# Substitutions in a nanobody against a bacterial effector-binding domain protein

The target was a bacterial protein containing a transcription activator effector-binding domain. Its binding site spanned helices, strands and loops, mixing acidic side chains with aromatic and aliphatic ones.

Target sequence: MNAKEPHRRVVADQHIISVNRRVSVDGLDEFIDEAMNGMARLLEGNGYPFVIYHDGLTVDSPGTVEVCQPIDPDFGRRLELPEGIIRRVEPEHVEAWVTVSRAELAFPEIDEIYAGLDADLTDRGWQRNGAPREVYWGEWNDAAIDDPTCDVCFPVVPYPDEM

Starting binder, a 122-residue nanobody: EVQLVESGGGVVQPGGSLRLSCAASGFTFSRQDMYWYRQAAGIERELIASIIGEDYTKYVDSVKGRFTISRDNSENTMYLQMNSLRAEDTGLYYCASFPKRGASSSLELFYWGQGTLVTVSS

Structure prediction before any mutation:
Amino acid sequence: MNAKEPHRRVVADQHIISVNRRVSVDGLDEFIDEAMNGMARLLEGNGYPFVIYHDGLTVDSPGTVEVCQPIDPDFGRRLELPEGIIRRVEPEHVEAWVTVSRAELAFPEIDEIYAGLDADLTDRGWQRNGAPREVYWGEWNDAAIDDPTCDVCFPVVPYPDEM
Amino acid sequence: EVQLVESGGGVVQPGGSLRLSCAASGFTFSRQDMYWYRQAAGIERELIASIIGEDYTKYVDSVKGRFTISRDNSENTMYLQMNSLRAEDTGLYYCASFPKRGASSSLELFYWGQGTLVTVSS
């Protein structure tokens, strides 16, 4: 099995609208889909939607999931937003990322993807520094299952030099 | 609230066939990826087949060509057709579901059934 080679990138400040909710595992995919469709009906975005998994979730414990749509700062300022949708700035960060297909986002491949990301960071002297995210730059519902469709990402920082 | 219920297990001779079913309720079945695991005595449960989305199937080498996973979203049911059964296929067969999306993966994201016993004996 060939591990994907992770990359790093600087992500500048993003003006976004988002829906942020505590979600159970059984409702997760439906929530993401409904949130993305809901925001797409409000405006034409300025960038790819992404999902932040703010805390862990399990079948026994809901987690906070945020579905985000980048926007033009000037356009979004004047838009009256429905209840439950907020405006905010997602701050600049460095992230590690790898592009995946729908098939690779499924178990067990997704475990291998995250393990490979973590191993690569450790080898290079970096560590996770924030919630993981998925950036949906592709046609998620229409892409062939083996075609690349999204990036799996998390913010990173160098290991501290202190011992 | 989420339930996965396996059925169709039983005793069969080597070379025989069984069809397992997994009836699902308590969630939107079509939004989950579905899996069959098995567990022989004294061994960790192992993933043997998966169906990702509607029809993207994968199998471990030991069952490839003998087992077929399928799903019927209109019946909220997943199936495992097992042919050419061998003694080493004996074990407790579990269905499991996993969300199509998640930031990280672990067995704690799986919903599990209670299992159905398959015994292949001469």

Residues are numbered sequentially along each chain, not by an antibody scheme. All structures and effects on binding were computational predictions, not measurements.

In the starting model, the binder's CDR1 loop faced target D26, D29, E30 and D33, while CDR2 lay against target A103, A106, I145 and D146. The long CDR3 covered much of the remaining site, including target Y53, L57 and F107. Each variant was built on the best design so far and compared with it.

## G102→E

The G102→E variant was predicted to engage the target far less strongly than the starting design. Binder G102 had only grazed target L28, Y53 and E134, and with glutamate there the complex could not be modelled reliably. A larger, negative side chain may have been both crowded and repelled by target E134. Glycine stayed.

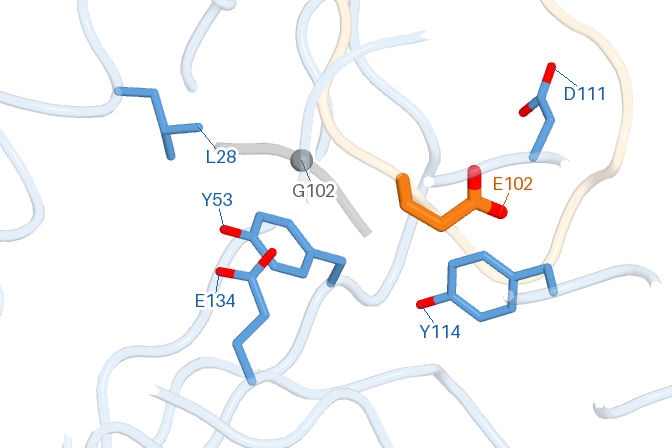
G102→E near target L28, Y53 and E134, with the old residue in gray, the new in orange and target residues in blue. Here and below, any dashes link polar atoms that lie close in one sampled model; the text follows the consensus of the predictions, so the two can differ.

## Y111→H

According to the structural model, Y111→H decreased binding. Binder Y111 had rested against target V25, D26 and V59, hydrogen bonding to both the side chain and backbone of D26. Histidine kept much of this but lost target V25 and the backbone bond, probably because its smaller ring had less reach. Tyrosine was retained.

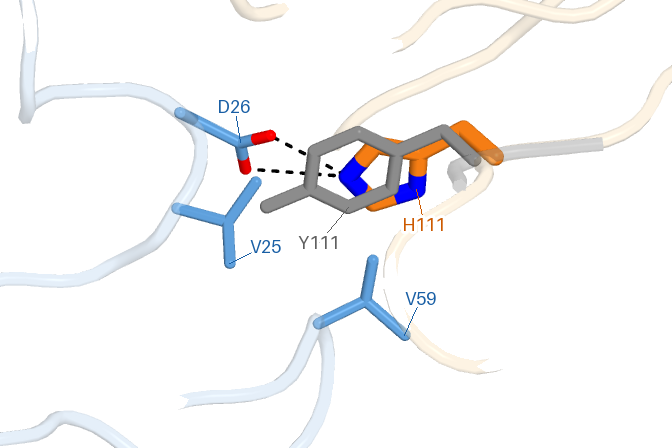
Y111→H with target V25, D26 and V59.

## R101→E

The predicted binding outlook for R101→E was strongly negative. Binder R101 had formed a salt bridge with target D29 and lain against target I32, Y136 and W140. The variant had no dependable placement, but reversing the charge presumably turned attraction to this acidic surface into repulsion. It was discarded.

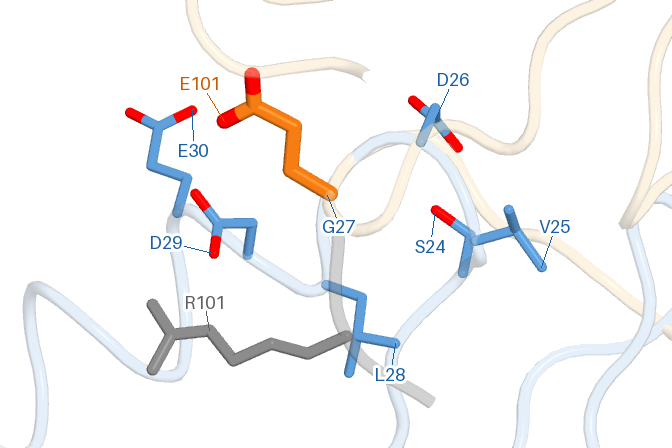
R101→E laid onto the earlier design's pose, near target D26, D29 and E30.

## Y56→K + L109→Q

With the starting design still the baseline, Y56→K + L109→Q sharply lowered predicted affinity. Binder Y56 had contacted target A103, I145 and D146, hydrogen bonding to the last, while binder L109 touched target L57. The variant's binding geometry was uncertain. Both substitutions could have disrupted nonpolar packing, but their effects could not be separated, and neither was kept.

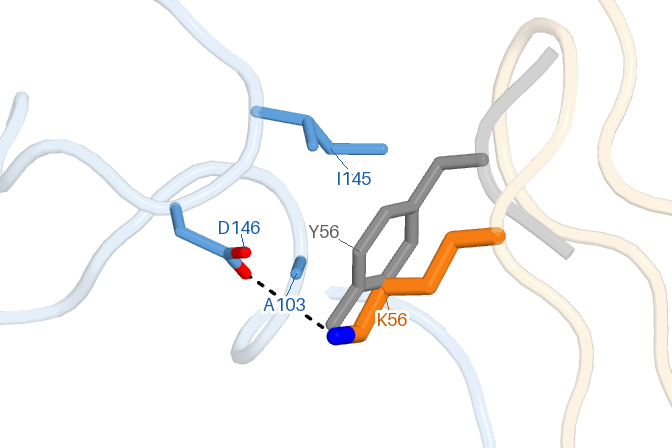
Y56→K with target A103, I145 and D146.

## E108→G

Following E108→G, the target was expected to be bound better than by the starting design. Glycine gave up the glutamate's contact with target T58 but preserved the backbone-to-backbone hydrogen bond with target V59. Binder S106 gained contacts with target F107 and D111, and binder L47 switched from target P108 to F107. Added flexibility, or less negative charge near an acidic site, may have helped. This became the best design so far.

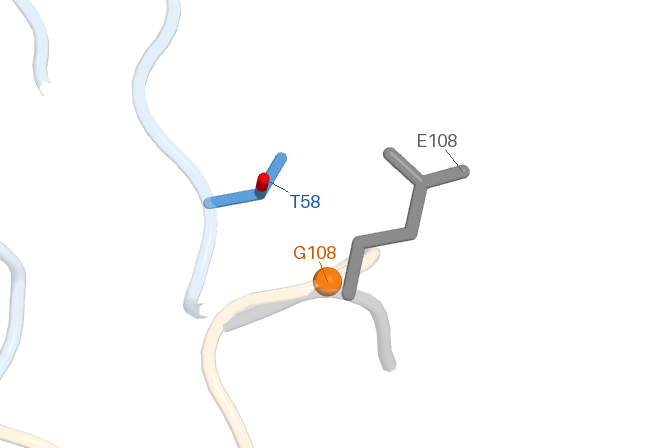
E108→G beside target T58.

## Q32→H

The Q32→H variant was predicted to engage the target more strongly than the best design so far. Both glutamine and histidine only brushed target V25 and D26, so direct contacts did not explain the gain. The effect may have been indirect: binder K100 formed a salt bridge with target D29, and binder Y111 regained its hydrogen bond to the backbone of target D26. The substitution was carried forward.

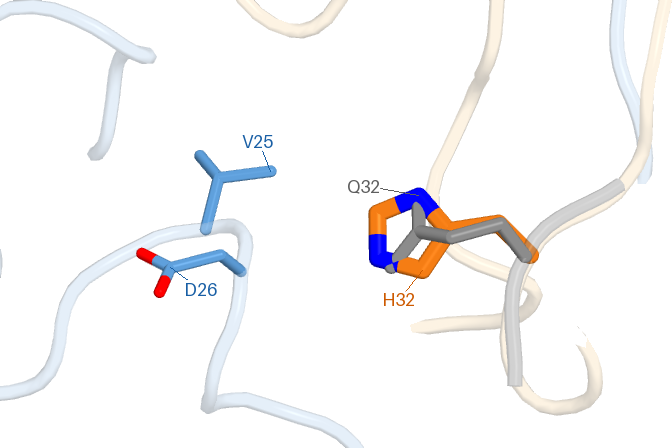
Q32→H with target V25 and D26.

## R31→F

In the model, R31→F greatly decreased binding. Binder R31 had made salt bridges with target D29 and D33 and leaned on target E30. No trustworthy arrangement emerged for the variant, plausibly because an uncharged, hydrophobic ring could not pair with those carboxylates. Arginine stayed.

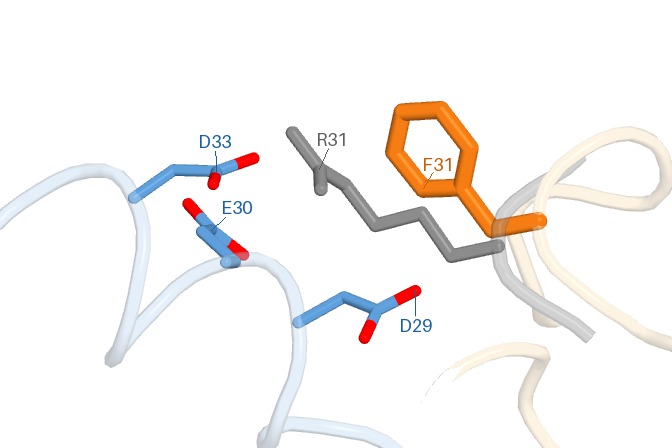
R31→F with target D29, E30 and D33.

## S105→A + S106→G

For S105→A + S106→G, the computed binding outlook was positive. Binder S105 had scarcely reached target D111, whereas alanine settled against the ring of target Y53, a suitable partner for a methyl group. Binder G106 gave up the serine's contacts with target F107 and D111.

Elsewhere, binder S50 and K58 gained hydrogen bonds to the target backbone at F107 and A103, respectively, while losses included the bond from binder Y56 to target D146. The binder may have seated better overall, though neither substitution could be credited alone. Both were carried forward.

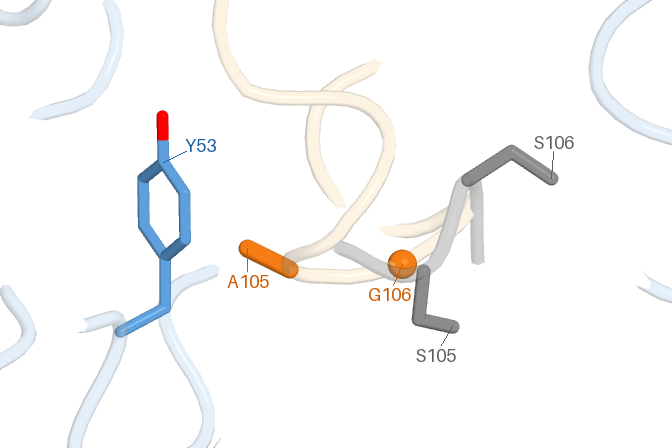
S105→A + S106→G near target Y53, with the old binder laid onto the new pose.

## D33→T

Relative to the best design so far, D33→T lowered predicted affinity. Binder residue 33 made only glancing contact with target A106 before and after, leaving the cause unclear. Binder Y56 recovered its hydrogen bond to target D146, but binder S50 lost its bond to the backbone of target F107. The variant was set aside.

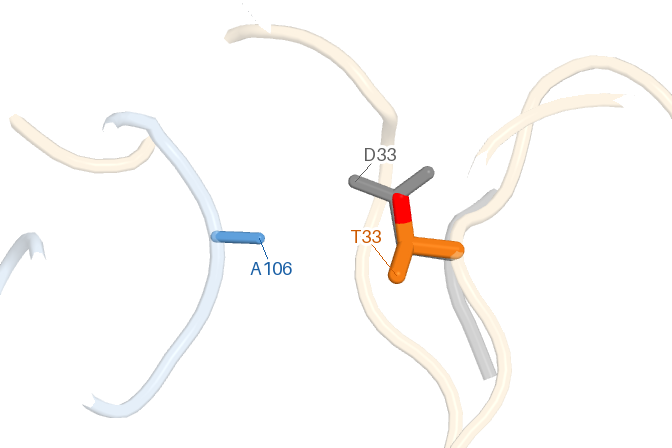
Binder D33→T beside target A106.

## G53→N + P99→T

After G53→N + P99→T, the target was expected to be bound far worse. Binder residue 53 remained at the fringe of target I145. Binder P99 had sat against target V25, whereas threonine merely skimmed target D29, and neighbouring binder K100 picked up contacts with target R102 and L105. Losing proline's rigidity may have rearranged CDR3, although the asparagine could also have contributed. Neither was kept.

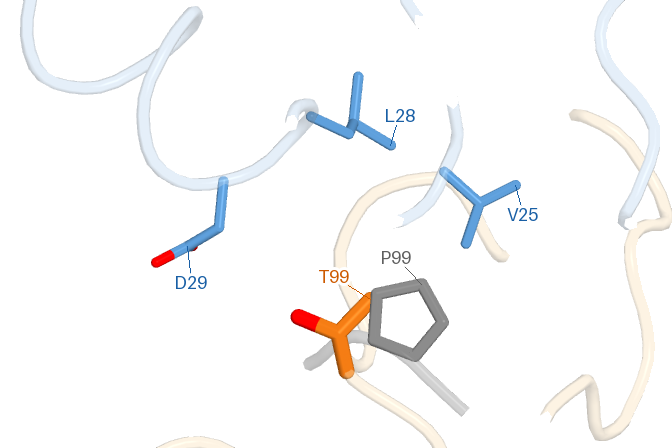
P99→T with target V25, L28 and D29.

## A105→L

The A105→L variant was modelled as engaging the target far less strongly than the best design so far. Leucine kept the contact with target Y53 and added target L57. However, binder L47 lost touch with target F107, and binder S50 and K58 lost their bonds to the target backbone at F107 and A103. The extra bulk may have unsettled the wider interface, and alanine was retained.

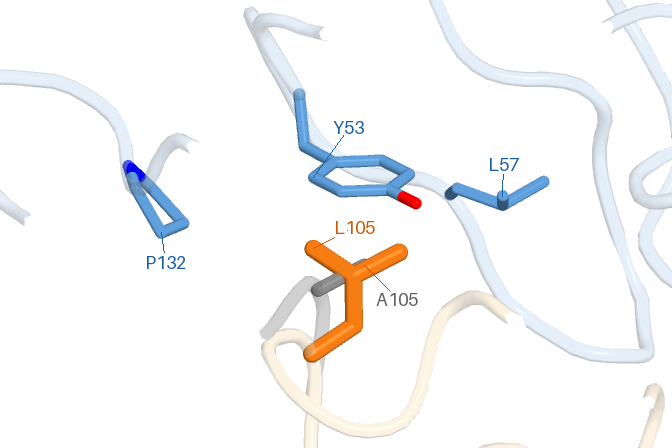
A105→L with target Y53, L57 and P132.

## G102→Y

According to the model, G102→Y decreased binding by a wide margin. Tyrosine exchanged glycine's faint contacts for similarly faint ones with target L105, I110 and E134. Binder D33 gained a salt bridge with target R102, but binder L47, S50 and K58 each lost a contact. As with glutamate, the result suggested limited room or a backbone shape that favored glycine, which stayed.

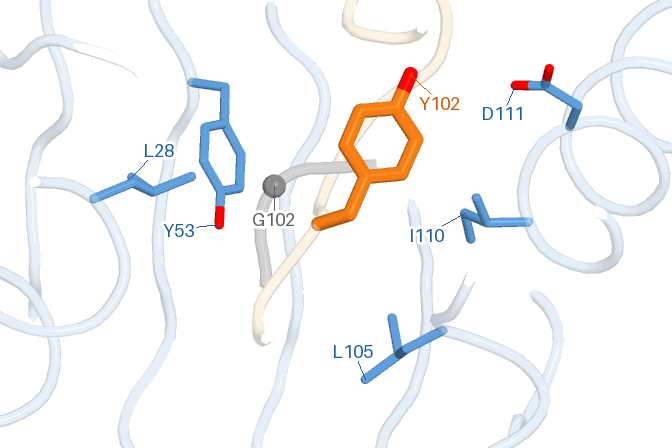
G102→Y with target L28, Y53, L105 and I110.

## R101→M

The predicted binding outlook for R101→M was strongly negative. Methionine preserved the packing against target I32, Y136 and W140, but not arginine's salt bridges with target D29 and D33 or its hydrogen bond to the D29 backbone. Together with the glutamate variant, this implied that the position needed positive charge and hydrogen bond donors as well as shape. Arginine was retained.

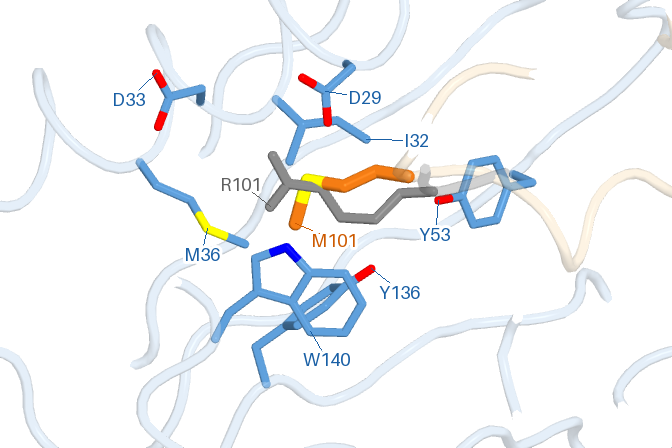
R101→M with target D29, I32, D33, Y136 and W140.

## S104→L

Against the best design so far, S104→L lowered computed affinity. Binder S104 had nestled among target Y53, P132 and E134, hydrogen bonding to target Y114 and E134. Leucine contacted target L57 instead, and the binder shifted on the target. A larger side chain without a hydroxyl probably could not occupy the same polar niche. Serine stayed.

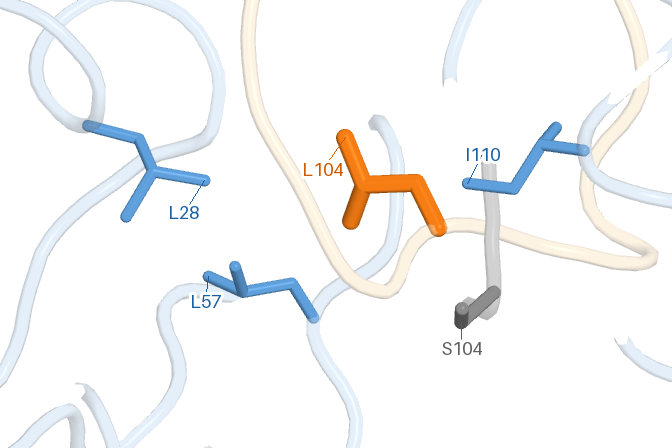
S104→L near target L28, L57 and I110, with the old binder laid onto the new pose.

## L109→M

Following L109→M, the target was expected to be bound about as well as by the best design so far. Methionine maintained leucine's contacts with target V25 and L57 and also reached target L28. This nonpolar patch seemed to accept either similarly sized hydrophobic residue. With no clear gain, leucine stayed.

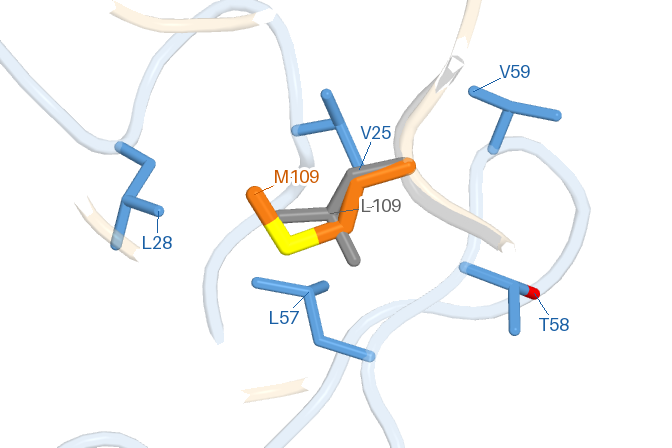
L109→M with target V25, L28 and L57.

## R31→N

The R31→N variant was predicted to engage the target less strongly than the best design so far. Short, neutral asparagine hardly reached target D29, and the salt bridges with target D29 and D33 disappeared. Since both a polar and an aromatic replacement had fared worse, arginine's length and charge probably mattered. The variant was dropped.

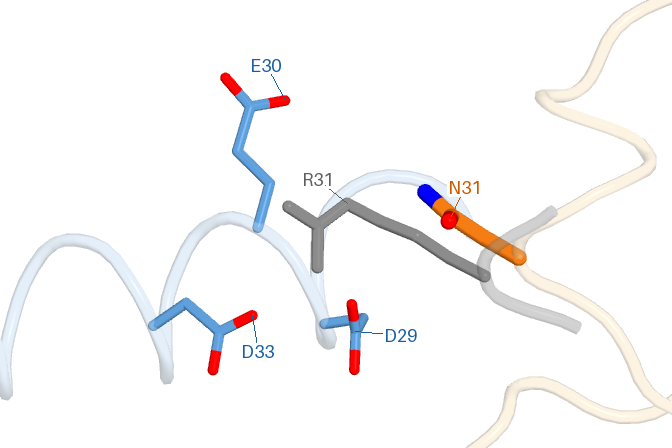
R31→N with target D29, E30 and D33.

## G102→E in the updated binder

In the model, G102→E greatly decreased binding when applied to the best design so far. Glycine had still lain lightly against target L28, Y53 and E134, and the glutamate variant again could not be placed with confidence. The intervening substitutions had apparently made this position no more tolerant, and glycine remained.

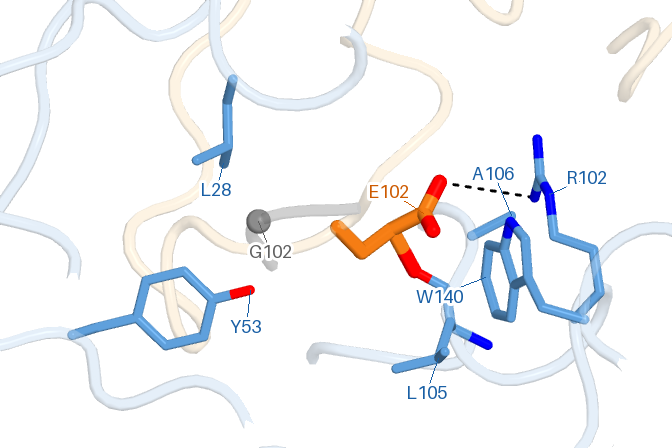
G102→E with target L28, Y53, R102 and W140.

## L107→N

The computed binding outlook for L107→N was roughly neutral. Asparagine lay against target F107 as leucine had, although binder I52 lost contact with target I145. A hydrophobic side chain therefore seemed unnecessary at this position, but the substitution offered no advantage and was not carried forward.

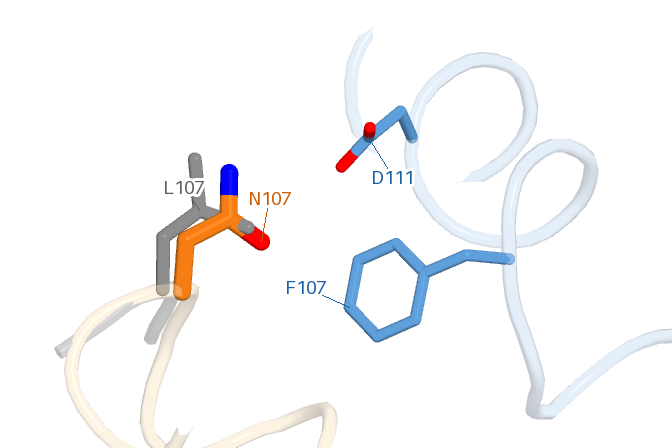
Binder L107→N with target F107 and D111.

## The best design: Q32→H + S105→A + S106→G + E108→G

The highest-ranked design combined these four substitutions. It was predicted to bind far better than the starting design, and its interface was modelled with confidence.

Final sequence: EVQLVESGGGVVQPGGSLRLSCAASGFTFSRHDMYWYRQAAGIERELIASIIGEDYTKYVDSVKGRFTISRDNSENTMYLQMNSLRAEDTGLYYCASFPKRGASAGLGLFYWGQGTLVTVSS

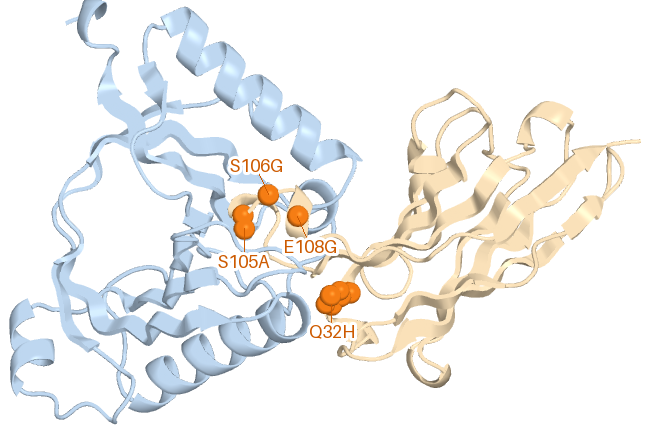
The whole final complex, with the target in pale blue, the binder in pale orange and side chains that differ from the start as orange spheres.

## What this target wants from a binder

The predictions favored long, positive side chains facing the target's acidic helix. Binder R31 and R101 both paired with target D29 and D33, and every replacement tried ranked lower, even one that preserved the nonpolar packing. Nearby, tyrosine was preferred to histidine at binder position 111, against target V25, D26 and V59.

Within CDR3, the predictions favored small residues: glycine at binder positions 102 and 108, a hydrogen-bonding serine at 104, and alanine at 105 together with glycine at 106. Binder position 109 accepted leucine or methionine, and 107 tolerated leucine or asparagine.

Target F107 formed another centre of the modelled interface, surrounded by binder Y35, L47, F98 and F110, with binder Y35, S50 and K58 bonding to its backbone. These positions were not varied, but several lower-ranked variants lost contacts there. The results also supported keeping binder H32 and D33 despite their slight contacts. Support for binder G53, Y56 and P99 came only from paired substitutions.

The predictions argued against removing either of the two arginines, putting glutamate at binder position 101 or 102, or adding bulk at 102, 104 or 105. An extra local contact was no guarantee of better predicted binding when the rest of the interface changed with it.